# An Antibody Fv on Cas2: Side Chains at the Interface

The surface of Cas2 covered by this antibody is mixed in character. Two basic arginines stand at its center, greasy helical residues lie to one side, and acidic residues are scattered around the edge. The target is the CRISPR-associated endoribonuclease Cas2 from a Thermoplasmatota archaeon, a member of a family best known for helping Cas1 insert new spacers into CRISPR arrays.

Target, Cas2: MYVVVVYDADSHEREIIRAILMRRLHWIQNSVFAGEVTQVAAKDLRDSLTKFVQESKVTFWMFDRKPDTFQIGTQDDEESIFM

Starting antibody, heavy and light chains: VH: EVQLVESGGGLVQPGGSLRLSCAASGFTLSSDDIHWVRQAPGKGLEWVAVIYLGVGRTAYADSVKGRFTISADTSKNTAYLQMNSLRAEDTAVYYCARDNSSTLRGFDYWGQGTLVTVSS VL: DIQMTQSPSSLSASVGDRVTITCRASQDISDFLAWYQQKPGKAPKLLIYSASSLQSGVPSRFSGSGSGTDFTLTISSLQPEDFATYYCQQVLKPPYTFGQGTKVEIK

This is the structural model for those sequences.
């Protein structure tokens, strides 16, 4: 399955959300991660975020396969996910 | 039973290169995080590198950036650490370790380690 | 980078003693802290994950506590086989730094 995760988080929860997502998903842009995962891995991501997220909003878009994707603009450096 | 076995350590001169292998058994290297951790003689543990196999992302300690490259070959169920431009301070026992891919729990399985000695 | 500082660097204790080792992170790491035991000539062994959760197969005399920046490993009644060096590690983000270690010696 393919998952897109989008979040709106404050500074302290943002770092935890990034740490969980970056292990399994590709960084697309600020507050957006996406990638191919198993159903088990997707559930584990949701469970992990549910444990630590109390004040942020995190949305999972789940698809049977990767949707057609089109990006406009300059691609950011993946190293920036830790800045 | 989960096992990690390091190999490829040995004696090498400063400026030389060496490739370490971490062979996994009892699980498939497909979405796990594989780490390298080193320990200089009589010293503490130093984290060196990670590969997040699910996405192919890597990260390195500043002390090894630009000189070491972590990689994996999933068809061989093996991770690697390519070490270039070796220095005396790289002398250590090198461990590979697994972080469970579904949680941020720390390293639940470690290999036995392989010794790298960098000396003229 | 997140710095991990352990205290003490070493200690001596008798069998049966309660031993406490502390670990401080240079920034808030929530509960993303692991504790390891390492005996001479052996690979480290995971004792505690998520700051306070006991790894399978680890004796119940080991316990962990803390969140944020201040963490504690406790051995409630020291046994002869607990002679080892103990490390904390932050597992929030790379570099996944270790503390400098605490050597526990049996009197």
């Amino acid at each position: 399955m393919y998952v897109v995760v989008v979040y709106d988080a404050d500074s302290h929860e943002r770092e935890i959300i990034r740490a969980i997502l970056m292990r399994r998903l590709h960084w697309i842009q600020n507050s957006v991660f996406a990638g191919e995962v198993t159903q088990v891995a997707a559930k584990d991501l949701r469970d992990s975020l549910t444990k630590f997220v109390q004040e942020s909003k995190v949305t999972f878009w789940m698809f049977d396969r990767k949707p057609d994707t089109f990006q406009i603009g300059t691609q950011d450096d993946e190293e920036s996910i830790f800045m | 039973e989960v096992q990690l076995v390091e190999s490829g350590g040995g004696l090498v001169q400063p400026g030389g290169s060496l490739r370490l292998s971490c062979a996994a058994s009892g699980f498939t290297l497909s979405s796990d995080d594989i780490h390298w951790v080193r320990q200089a003689p009589g010293k503490g543990l130093e984290w060196v590198a990670v590969i997040y196999l699910g996405v192919g992302r890597t990260a390195y300690a500043d002390s090894v950036k630009g000189r070491f490259t972590i990689s994996a070959d999933t068809s061989k169920n093996t991770a690697y650490l390519q070490m270039n431009s070796l220095r005396a301070e790289d002398t250590a026992v090198y461990y590979c370790a697994r972080d469970n891919s579904s949680t941020l729990r720390g390293f639940d399985y470690w290999g036995q380690g392989t010794l790298v000695t960098v000396s003229s | 980078d997140i710095q991990m500082t352990q205290s003490p660097s070493s200690l001596s204790a008798s069998v049966g003693d309660r031993v406490t080792i502390t670990c401080r992170a240079s920034q808030d790491i929530s509960d993303f802290l692991a504790w390891y035991q390492q005996k001479p000539g052996k690979a480290p062994k995971l004792l505690i994950y998520s700051a306070s959760s006991l790894q399978s197969g680890v004796p119940s005399r080991f316990s962990g506590s803390g969140s944020g920046t201040d963490f504690t490993l406790t051995i409630s009644s020291l046994q002869p086989e607990d002679f080892a060096t103990y490390y904390c590690q932050q597992v929030l983000k790379p570099p996944y730094t270790f503390g400098q270690g605490t050597k526990v010696e049996i009197k």

Residues are numbered sequentially along each chain, so antibody numbers may differ from conventional schemes.

The structures were modelled, not measured, and every effect on binding is likewise a computed judgment, drawn from how a structure prediction model rated the interface.

In the starting model, the heavy chain covered the target's arginines. Heavy Asp33 formed salt bridges with target Arg23 and Arg24, and heavy Asp99 formed one with Arg23. Heavy Arg57, in CDR2, reached the other way: its side chain hydrogen-bonded to the target backbone at Met22 and Leu25 and formed a salt bridge with target Glu78. Heavy Tyr52, Val55 and Leu104 added nonpolar contact. The light chain sat over the helices, with Phe32 and Leu92 against target Ile16, Asp31 paired with target Lys51, and Lys93 paired with target Glu15.

Each mutant below was built on the parent sequence, meaning the best design up to that point.

## Heavy Arg57 to Lys, heavy Leu104 to Val, light Phe32 to Tyr, light Pro94 to Tyr

Heavy Arg57 to Lys, heavy Leu104 to Val, light Phe32 to Tyr and light Pro94 to Tyr, and binding to the target: the predicted direction was sharply downward. The parent sequence was kept.

The antibody settled in a different pose. Heavy Lys57 no longer met Met22, Leu25 or Glu78; it paired with target Glu13 and hydrogen-bonded to the backbone of Phe52. Heavy Val104 lost the contacts Leu104 had made with Ala19, Ile20 and Arg23. Light Tyr32 left Ile16 and Phe52 for Asp47 and Thr50, while light Tyr94 met Gln54. With four mutations and a moved antibody, the blame cannot be assigned to any one of them.

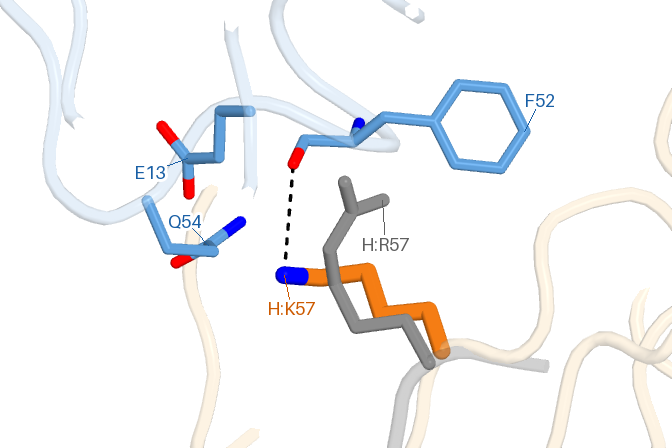
Heavy Arg57 to Lys near target Glu13, Phe52 and Gln54, with the old antibody laid onto the new pose; the old side chain is gray, the new one orange and the target's residues blue. The close-ups each come from a single predicted structure, whose polar contacts are dashed; some don't hold up in repeat predictions, and the text doesn't count them.

## Heavy Asp33 to Glu, heavy Ser101 to Asp, heavy Thr103 to Asn, light Pro94 to Thr

Relative to the parent sequence, heavy Asp33 to Glu, heavy Ser101 to Asp, heavy Thr103 to Asn and light Pro94 to Thr were together predicted to make the interaction with the target neither stronger nor weaker. None was carried forward.

In heavy CDR1, Glu33 kept the salt bridge with target Arg23 but not the one with Arg24. In heavy CDR3, Asp101 replaced a backbone hydrogen bond to Arg24 with a salt bridge to the same residue. Negative charge therefore still faced both arginines, which may be why little changed. Heavy Asn103 had only slight contact, now with Asp44 instead of Arg23, and light residue 94 met nothing steadily before or after.

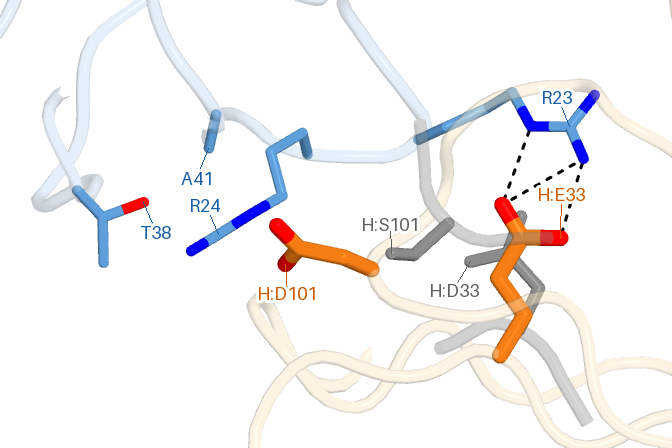
Heavy Ser101 to Asp and heavy Asp33 to Glu, shown with target Arg23, Arg24, Thr38 and Ala41.

## Heavy Asp99 to Ser, heavy Ser102 to Gly, light Phe32 to Leu

Given heavy Asp99 to Ser, heavy Ser102 to Gly and light Phe32 to Leu, the mutant was expected to equal the parent sequence in binding the target. The parent sequence stayed in place.

Heavy Ser99 exchanged a salt bridge with target Arg23 for a hydrogen bond. Heavy Gly102 gained a backbone hydrogen bond to Ser48, and neighboring heavy Ser101 gave up its own to Arg24 while resting against that residue. Light Leu32 kept Phe52 but lost Ile16. These gains and losses may have offset one another, with heavy Asp33 still supplying negative charge to the arginines.

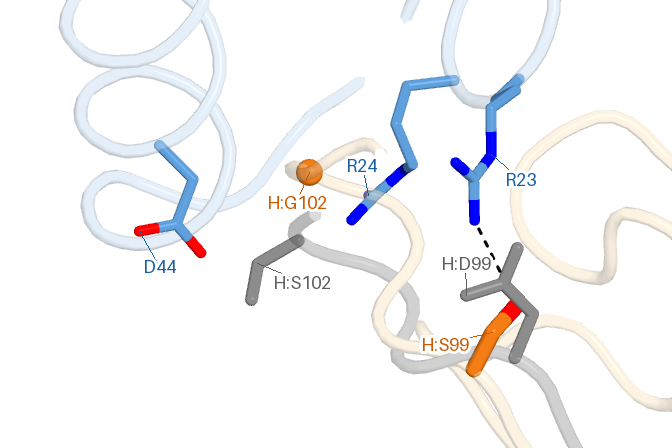
Heavy Ser102 to Gly and heavy Asp99 to Ser, shown with target Arg23, Arg24 and Asp44.

## Heavy Arg57 to Tyr

Heavy Arg57 to Tyr, and binding to the target: the predicted direction was downward. The arginine was retained.

This mutation stood alone, so it isolates the position. Tyr57 still lay against target Met22 and Glu78, but the salt bridge with Glu78 and the hydrogen bonds to the backbone of Met22 and Leu25 were gone. The likely reason is that tyrosine offers bulk without the positive charge that suits an acidic partner.

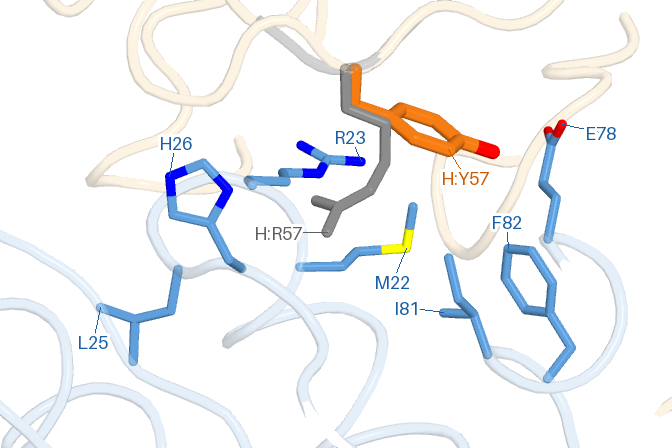
Heavy Arg57 to Tyr, shown with target Met22, Arg23, Leu25, His26, Glu78, Ile81 and Phe82.

## Heavy Arg57 to Ile

Relative to the parent sequence, heavy Arg57 to Ile was predicted to make the interaction with the target weaker. It was not adopted.

Ile57 kept only slight contact with target Met22, and the antibody shifted. Heavy Arg105 picked up a salt bridge with Asp44 and a hydrogen bond to Ser48, but these were evidently not enough to compensate. Isoleucine can neither pair with Glu78 nor hydrogen-bond through its side chain, which probably accounts for the loss.

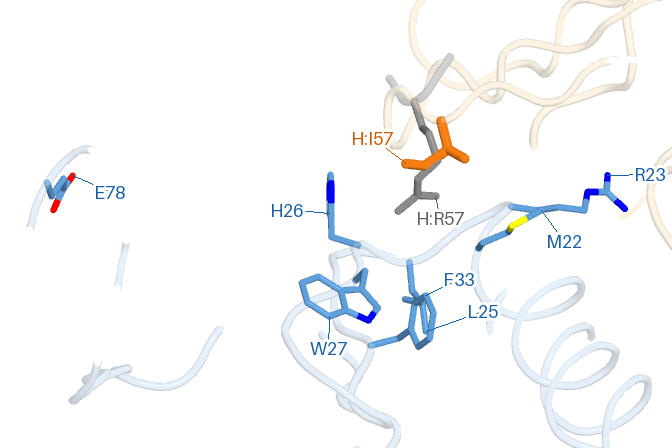
Heavy Arg57 to Ile, shown with target Met22, Arg23, Leu25, His26, Trp27, Phe33 and Glu78.

## Light Val91 to Ala

Given light Val91 to Ala, the mutant was expected to equal the parent sequence in binding the target. The valine remained.

Light residue 91, in CDR3, only grazed target Arg23, and the smaller alanine did the same. Trimming a side chain that contributes so little contact would be expected to matter little.

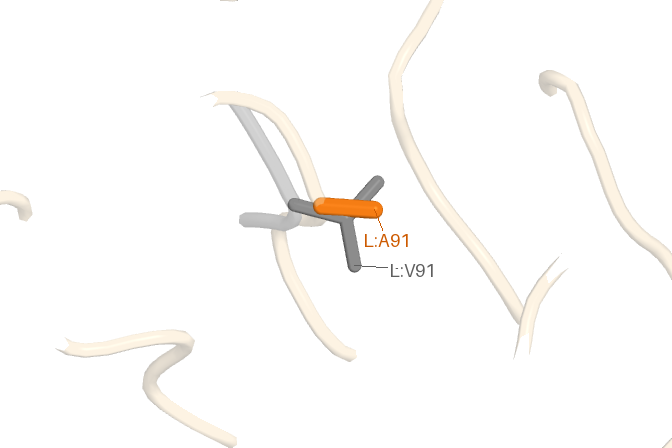
Light Val91 to Ala, with no target residue close enough to be drawn.

## Heavy Ser102 to Ile

Heavy Ser102 to Ile, and binding to the target: no change in either direction was predicted. The serine was kept.

The larger, nonpolar Ile102 gained contact with target Arg24, Asp44 and Leu45, where Ser102 had made only slight contact. At the same time, heavy Ser101 lost its backbone hydrogen bond to Arg24. Two of the new neighbors are charged, so the added greasy surface may have been only partly useful.

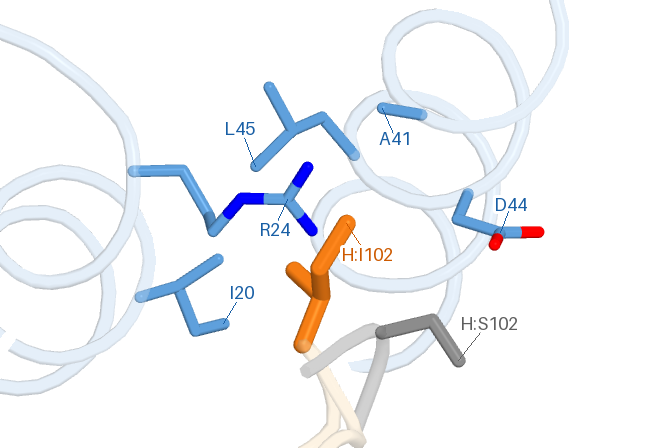
Heavy Ser102 to Ile, shown with target Ile20, Arg24, Ala41, Asp44 and Leu45.

## Light Phe32 to Val, light Lys93 to Ile, light Tyr96 to Glu

Relative to the parent sequence, light Phe32 to Val, light Lys93 to Ile and light Tyr96 to Glu were together predicted to make the interaction with the target stronger. All three were carried forward.

The direct contacts do not obviously explain the gain. Light Val32 kept Phe52 but lost Ile16; light Ile93 gave up the salt bridge with Glu15 for slight contact with Ile16 and Ala19; and light Glu96, like the tyrosine before it, only skirted Arg23. On the heavy chain, Ser101 now lay against Arg23 and Arg24, and Ser102 made a backbone hydrogen bond to Ser48. The mutations were never separated, so none can claim the credit.

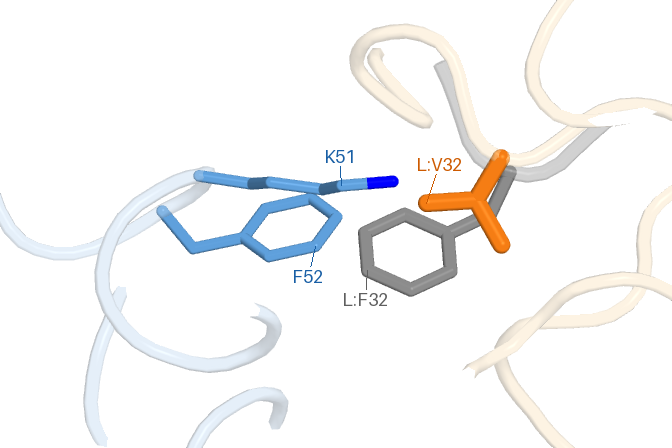
Light Phe32 to Val near target Lys51 and Phe52, with the old antibody laid onto the new pose.

## Heavy Gly54 to Glu, heavy Thr103 to Ile, light Glu96 to Tyr

Given heavy Gly54 to Glu, heavy Thr103 to Ile and light Glu96 to Tyr, the mutant was expected to equal the parent sequence in binding the target. The parent sequence did not change.

Heavy Glu54 lay against target Arg24, and heavy Ile103 extended its reach from Asp44 to Arg24 and Leu45. Light Tyr96 still made only slight contact with Arg23. Heavy Asp33 regained its salt bridge with Arg24, but heavy Ser101 lost both arginines and heavy Ser102 lost its bond to Ser48. The new contacts seem to have replaced old ones more than added to them.

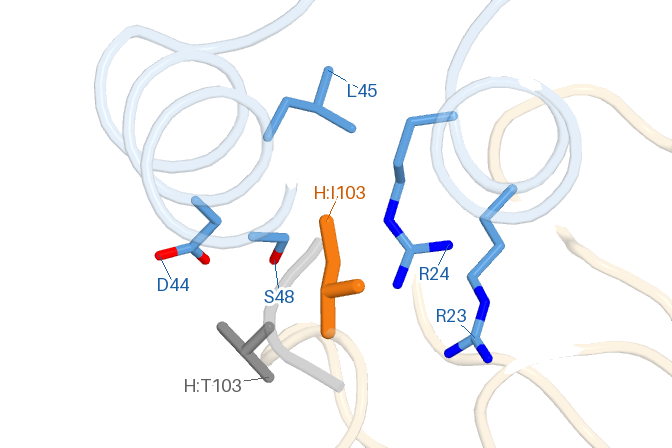
Heavy Thr103 to Ile, shown with target Arg23, Arg24, Asp44, Leu45 and Ser48.

## Heavy Gly56 to Ser

Heavy Gly56 to Ser, and binding to the target: no change was predicted. The glycine stayed.

Neither residue made steady contact with the target, although heavy Arg57 is next door. A small polar side chain pointing at no partner gave little reason to expect an effect.

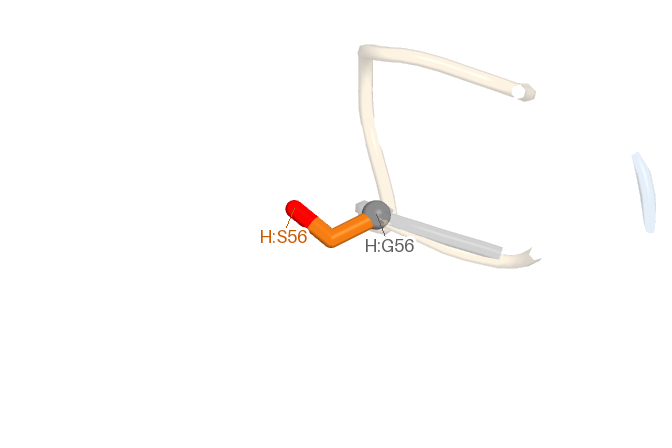
Heavy Gly56 to Ser, with no target residue close enough to be drawn.

## Heavy Ser31 to Gly, heavy Asp33 to Val, heavy Asp99 to Asn

Relative to the parent sequence, heavy Ser31 to Gly, heavy Asp33 to Val and heavy Asp99 to Asn were together predicted to make the interaction with the target weaker. They were set aside.

Heavy Val33 lost the salt bridge with target Arg23, and heavy Asn99 kept only a hydrogen bond to it. Removing both negative charges at once probably left Arg23 poorly matched; the earlier mutant with Ser99 had still carried Asp33. Heavy Gly31 made the same slight contact with Arg24 as the serine.

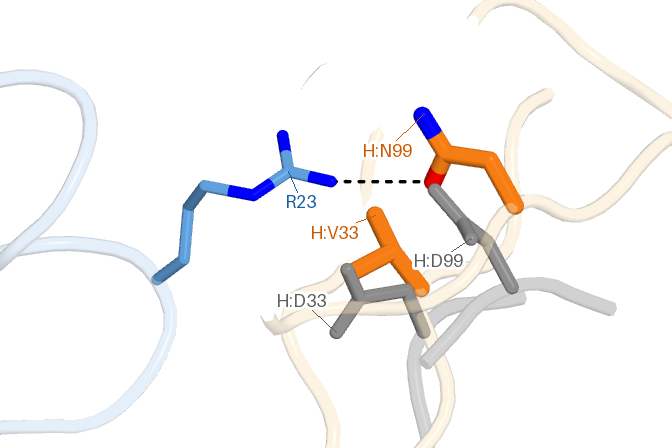
Heavy Asp99 to Asn and heavy Asp33 to Val, shown with target Arg23.

## Heavy Val55 to Leu, heavy Ser102 to Thr, heavy Leu104 to Gly, light Glu96 to Thr

Given heavy Val55 to Leu, heavy Ser102 to Thr, heavy Leu104 to Gly and light Glu96 to Thr, the mutant was expected to fall short of the parent sequence in binding the target. Nothing was adopted.

Heavy Leu55 held the same neighbors as valine: target Arg24, Leu25 and His26. The visible losses were in heavy CDR3, where Thr102 and Gly104 no longer met the target steadily, giving up contacts with Asp44, Leu45, Ile20, Arg23 and Ser48. That shrinking of CDR3 contact may underlie the result, but the four mutations cannot be told apart.

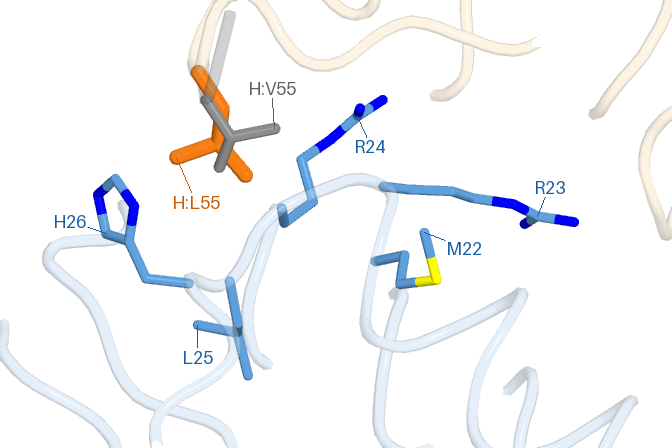
Heavy Val55 to Leu, shown with target Met22, Arg23, Arg24, Leu25 and His26.

## Heavy Leu104 to Gln

Heavy Leu104 to Gln, and binding to the target: the predicted direction was neither up nor down. The leucine was kept.

Gln104 lost the contacts with target Ile20, Arg23 and Ser48. Heavy Asp99 lost its salt bridge with Arg23, while heavy Asp33 gained one with Arg24. Heavy Arg105 also came near the target's arginines, where like charges repel. On these contacts a decline might have been expected, and they do not explain why none was predicted.

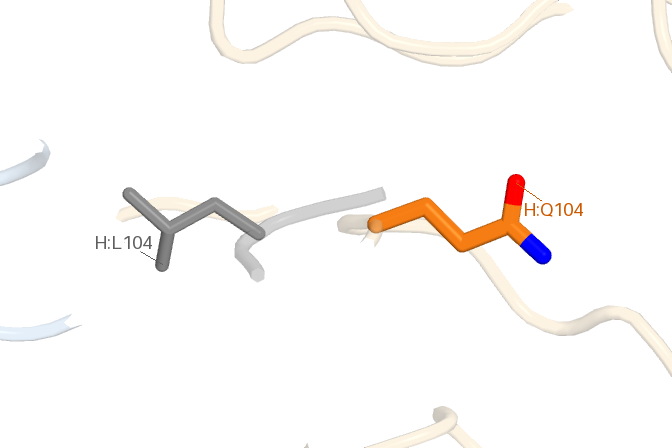
Heavy Leu104 to Gln, with the old antibody laid onto the new pose and no target residue close enough to be drawn.

## Heavy Tyr52 to Arg, heavy Arg57 to Leu, light Ile29 to Val

Relative to the parent sequence, heavy Tyr52 to Arg, heavy Arg57 to Leu and light Ile29 to Val were together predicted to make the interaction with the target much weaker. The parent sequence stood.

The model gave no dependable placement for this mutant, so its new contacts cannot be read. In the parent sequence, heavy Tyr52 had lain against target Arg23, and heavy Arg57 had held Met22, Leu25 and Glu78. Putting a positive charge opposite Arg23 while removing the one opposite Glu78 plausibly hurt on both counts.

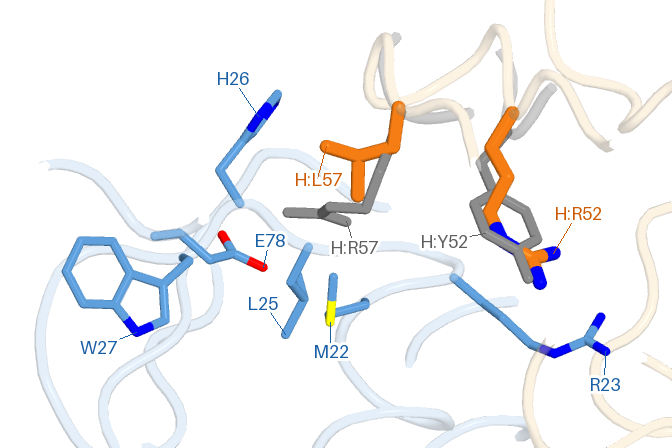
Heavy Arg57 to Leu and heavy Tyr52 to Arg, shown with target Met22, Arg23, Leu25, His26, Trp27 and Glu78.

## Heavy Tyr52 to Ile, heavy Asn100 to Ser, heavy Thr103 to Ile, light Glu96 to Tyr

Given heavy Tyr52 to Ile, heavy Asn100 to Ser, heavy Thr103 to Ile and light Glu96 to Tyr, the mutant was expected to surpass the parent sequence in binding the target. All four were carried forward.

Heavy Ile52 kept target Arg23 and added Phe82. Heavy Ile103 lay against Arg23, Arg24 and Ser48 and made a backbone hydrogen bond to Asp44. Light Tyr96 hydrogen-bonded to Arg23, and heavy Ser100 made only slight contact. The added nonpolar contact may have helped, but Ile103 and Tyr96 had appeared together earlier, beside Glu54, without a predicted gain. The benefit therefore belongs to the combination.

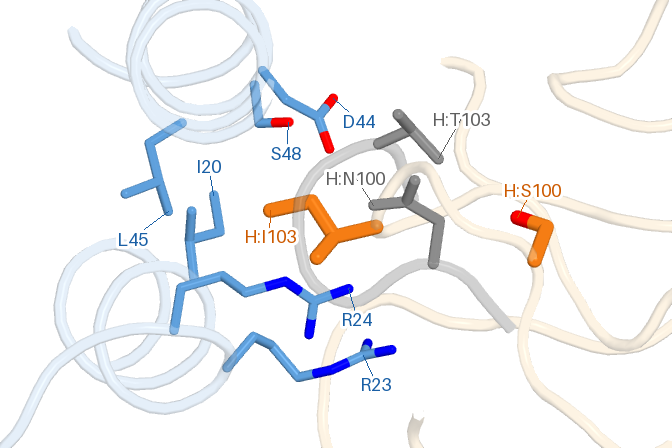
Heavy Thr103 to Ile and heavy Asn100 to Ser, shown with target Ile20, Arg23, Arg24, Asp44, Leu45 and Ser48.

## Heavy Asp32 to Tyr

Heavy Asp32 to Tyr, and binding to the target: the predicted direction was upward. The tyrosine was carried forward.

This was a single mutation, so the predicted gain is its own, yet neither residue touched the target steadily. Elsewhere, heavy Ile103 gained Leu45, while heavy Ile52 and Ala59 lost Phe82. The contacts do not account for the improvement. One possibility is that removing a negative charge beside heavy Asp33 mattered indirectly.

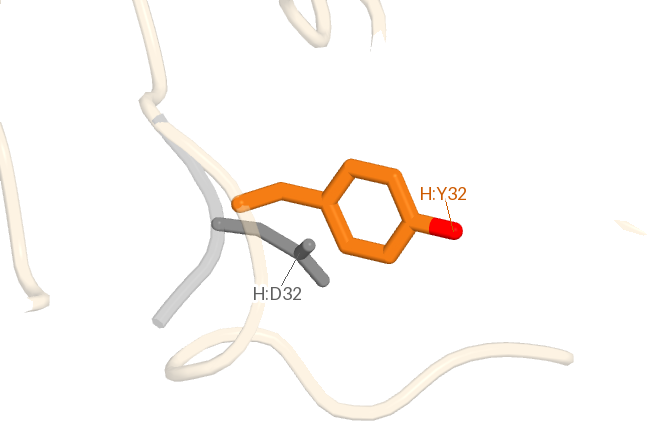
Heavy Asp32 to Tyr, with no target residue close enough to be drawn.

## Light Leu92 to Phe

Relative to the parent sequence, light Leu92 to Phe was predicted to make the interaction with the target much weaker. The leucine was kept.

Leu92, in light CDR3, had nestled against target Ile16, Ile20 and Phe52. Phe92 kept Ile16 but traded the other two for Glu15 and Ala19, and heavy Ile103 and Leu104 both lost Ser48. The bulkier aromatic ring probably did not fit the space leucine had filled.

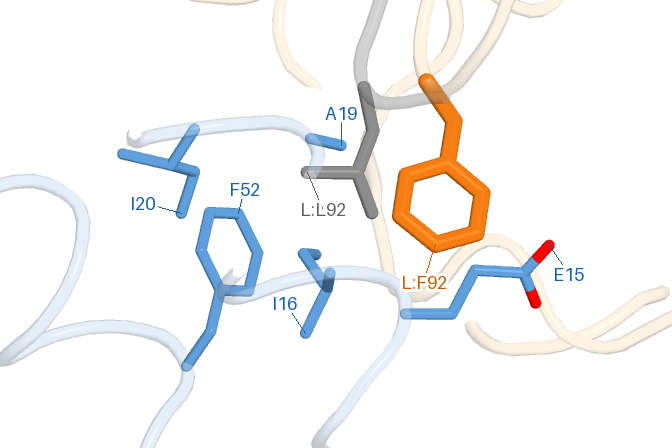
Light Leu92 to Phe, shown with target Glu15, Ile16, Ala19, Ile20 and Phe52.

## The final design

The best design was the parent sequence that carried heavy Asp32 to Tyr. It differed from the start at heavy Tyr32, Ile52, Ser100 and Ile103 and at light Val32 and Ile93; light position 96 had returned to tyrosine. Its binding was predicted to be far better than that of the starting antibody.

Final antibody, heavy and light chains: VH: EVQLVESGGGLVQPGGSLRLSCAASGFTLSSYDIHWVRQAPGKGLEWVAVIILGVGRTAYADSVKGRFTISADTSKNTAYLQMNSLRAEDTAVYYCARDSSSILRGFDYWGQGTLVTVSS VL: DIQMTQSPSSLSASVGDRVTITCRASQDISDVLAWYQQKPGKAPKLLIYSASSLQSGVPSRFSGSGSGTDFTLTISSLQPEDFATYYCQQVLIPPYTFGQGTKVEIK

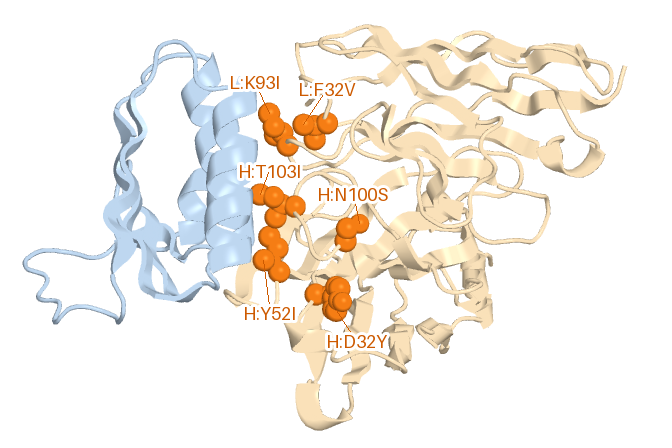
The whole final complex, with the target in pale blue, the antibody in pale orange and the side chains that differ from the start as orange spheres.

## What this surface asks of a binder

The clearest lesson is at heavy position 57. The predictions favor arginine, which reaches Glu78 and the backbone of Met22 and Leu25. Tyrosine and isoleucine were each predicted to be worse on their own, and the mutants containing lysine or leucine fared far worse, though in company.

Opposite target Arg23 and Arg24, the predictions favor negative charge from heavy CDR1 and CDR3. Asp33 could become glutamate, or Asp99 serine, within mutants predicted to hold level; losing both acids coincided with a decline. Added positive charge here is best avoided, although the one mutant that tested it directly also lost Arg57.

Against the helical residues Ile16, Ile20 and Phe52, light position 92 favors leucine, and phenylalanine there is a change to avoid. Light Val32 and Ile93, and heavy Ile52 and Ile103, point toward modest nonpolar side chains, but only as parts of successful combinations. Heavy Leu104 touches Ile20 and Ser48, yet glutamine was predicted to serve equally well, so contact alone is an imperfect guide.

Finally, heavy Tyr32 is favored without a direct contact to explain it. Positions beside the interface deserve testing too, and all of these preferences await measurement.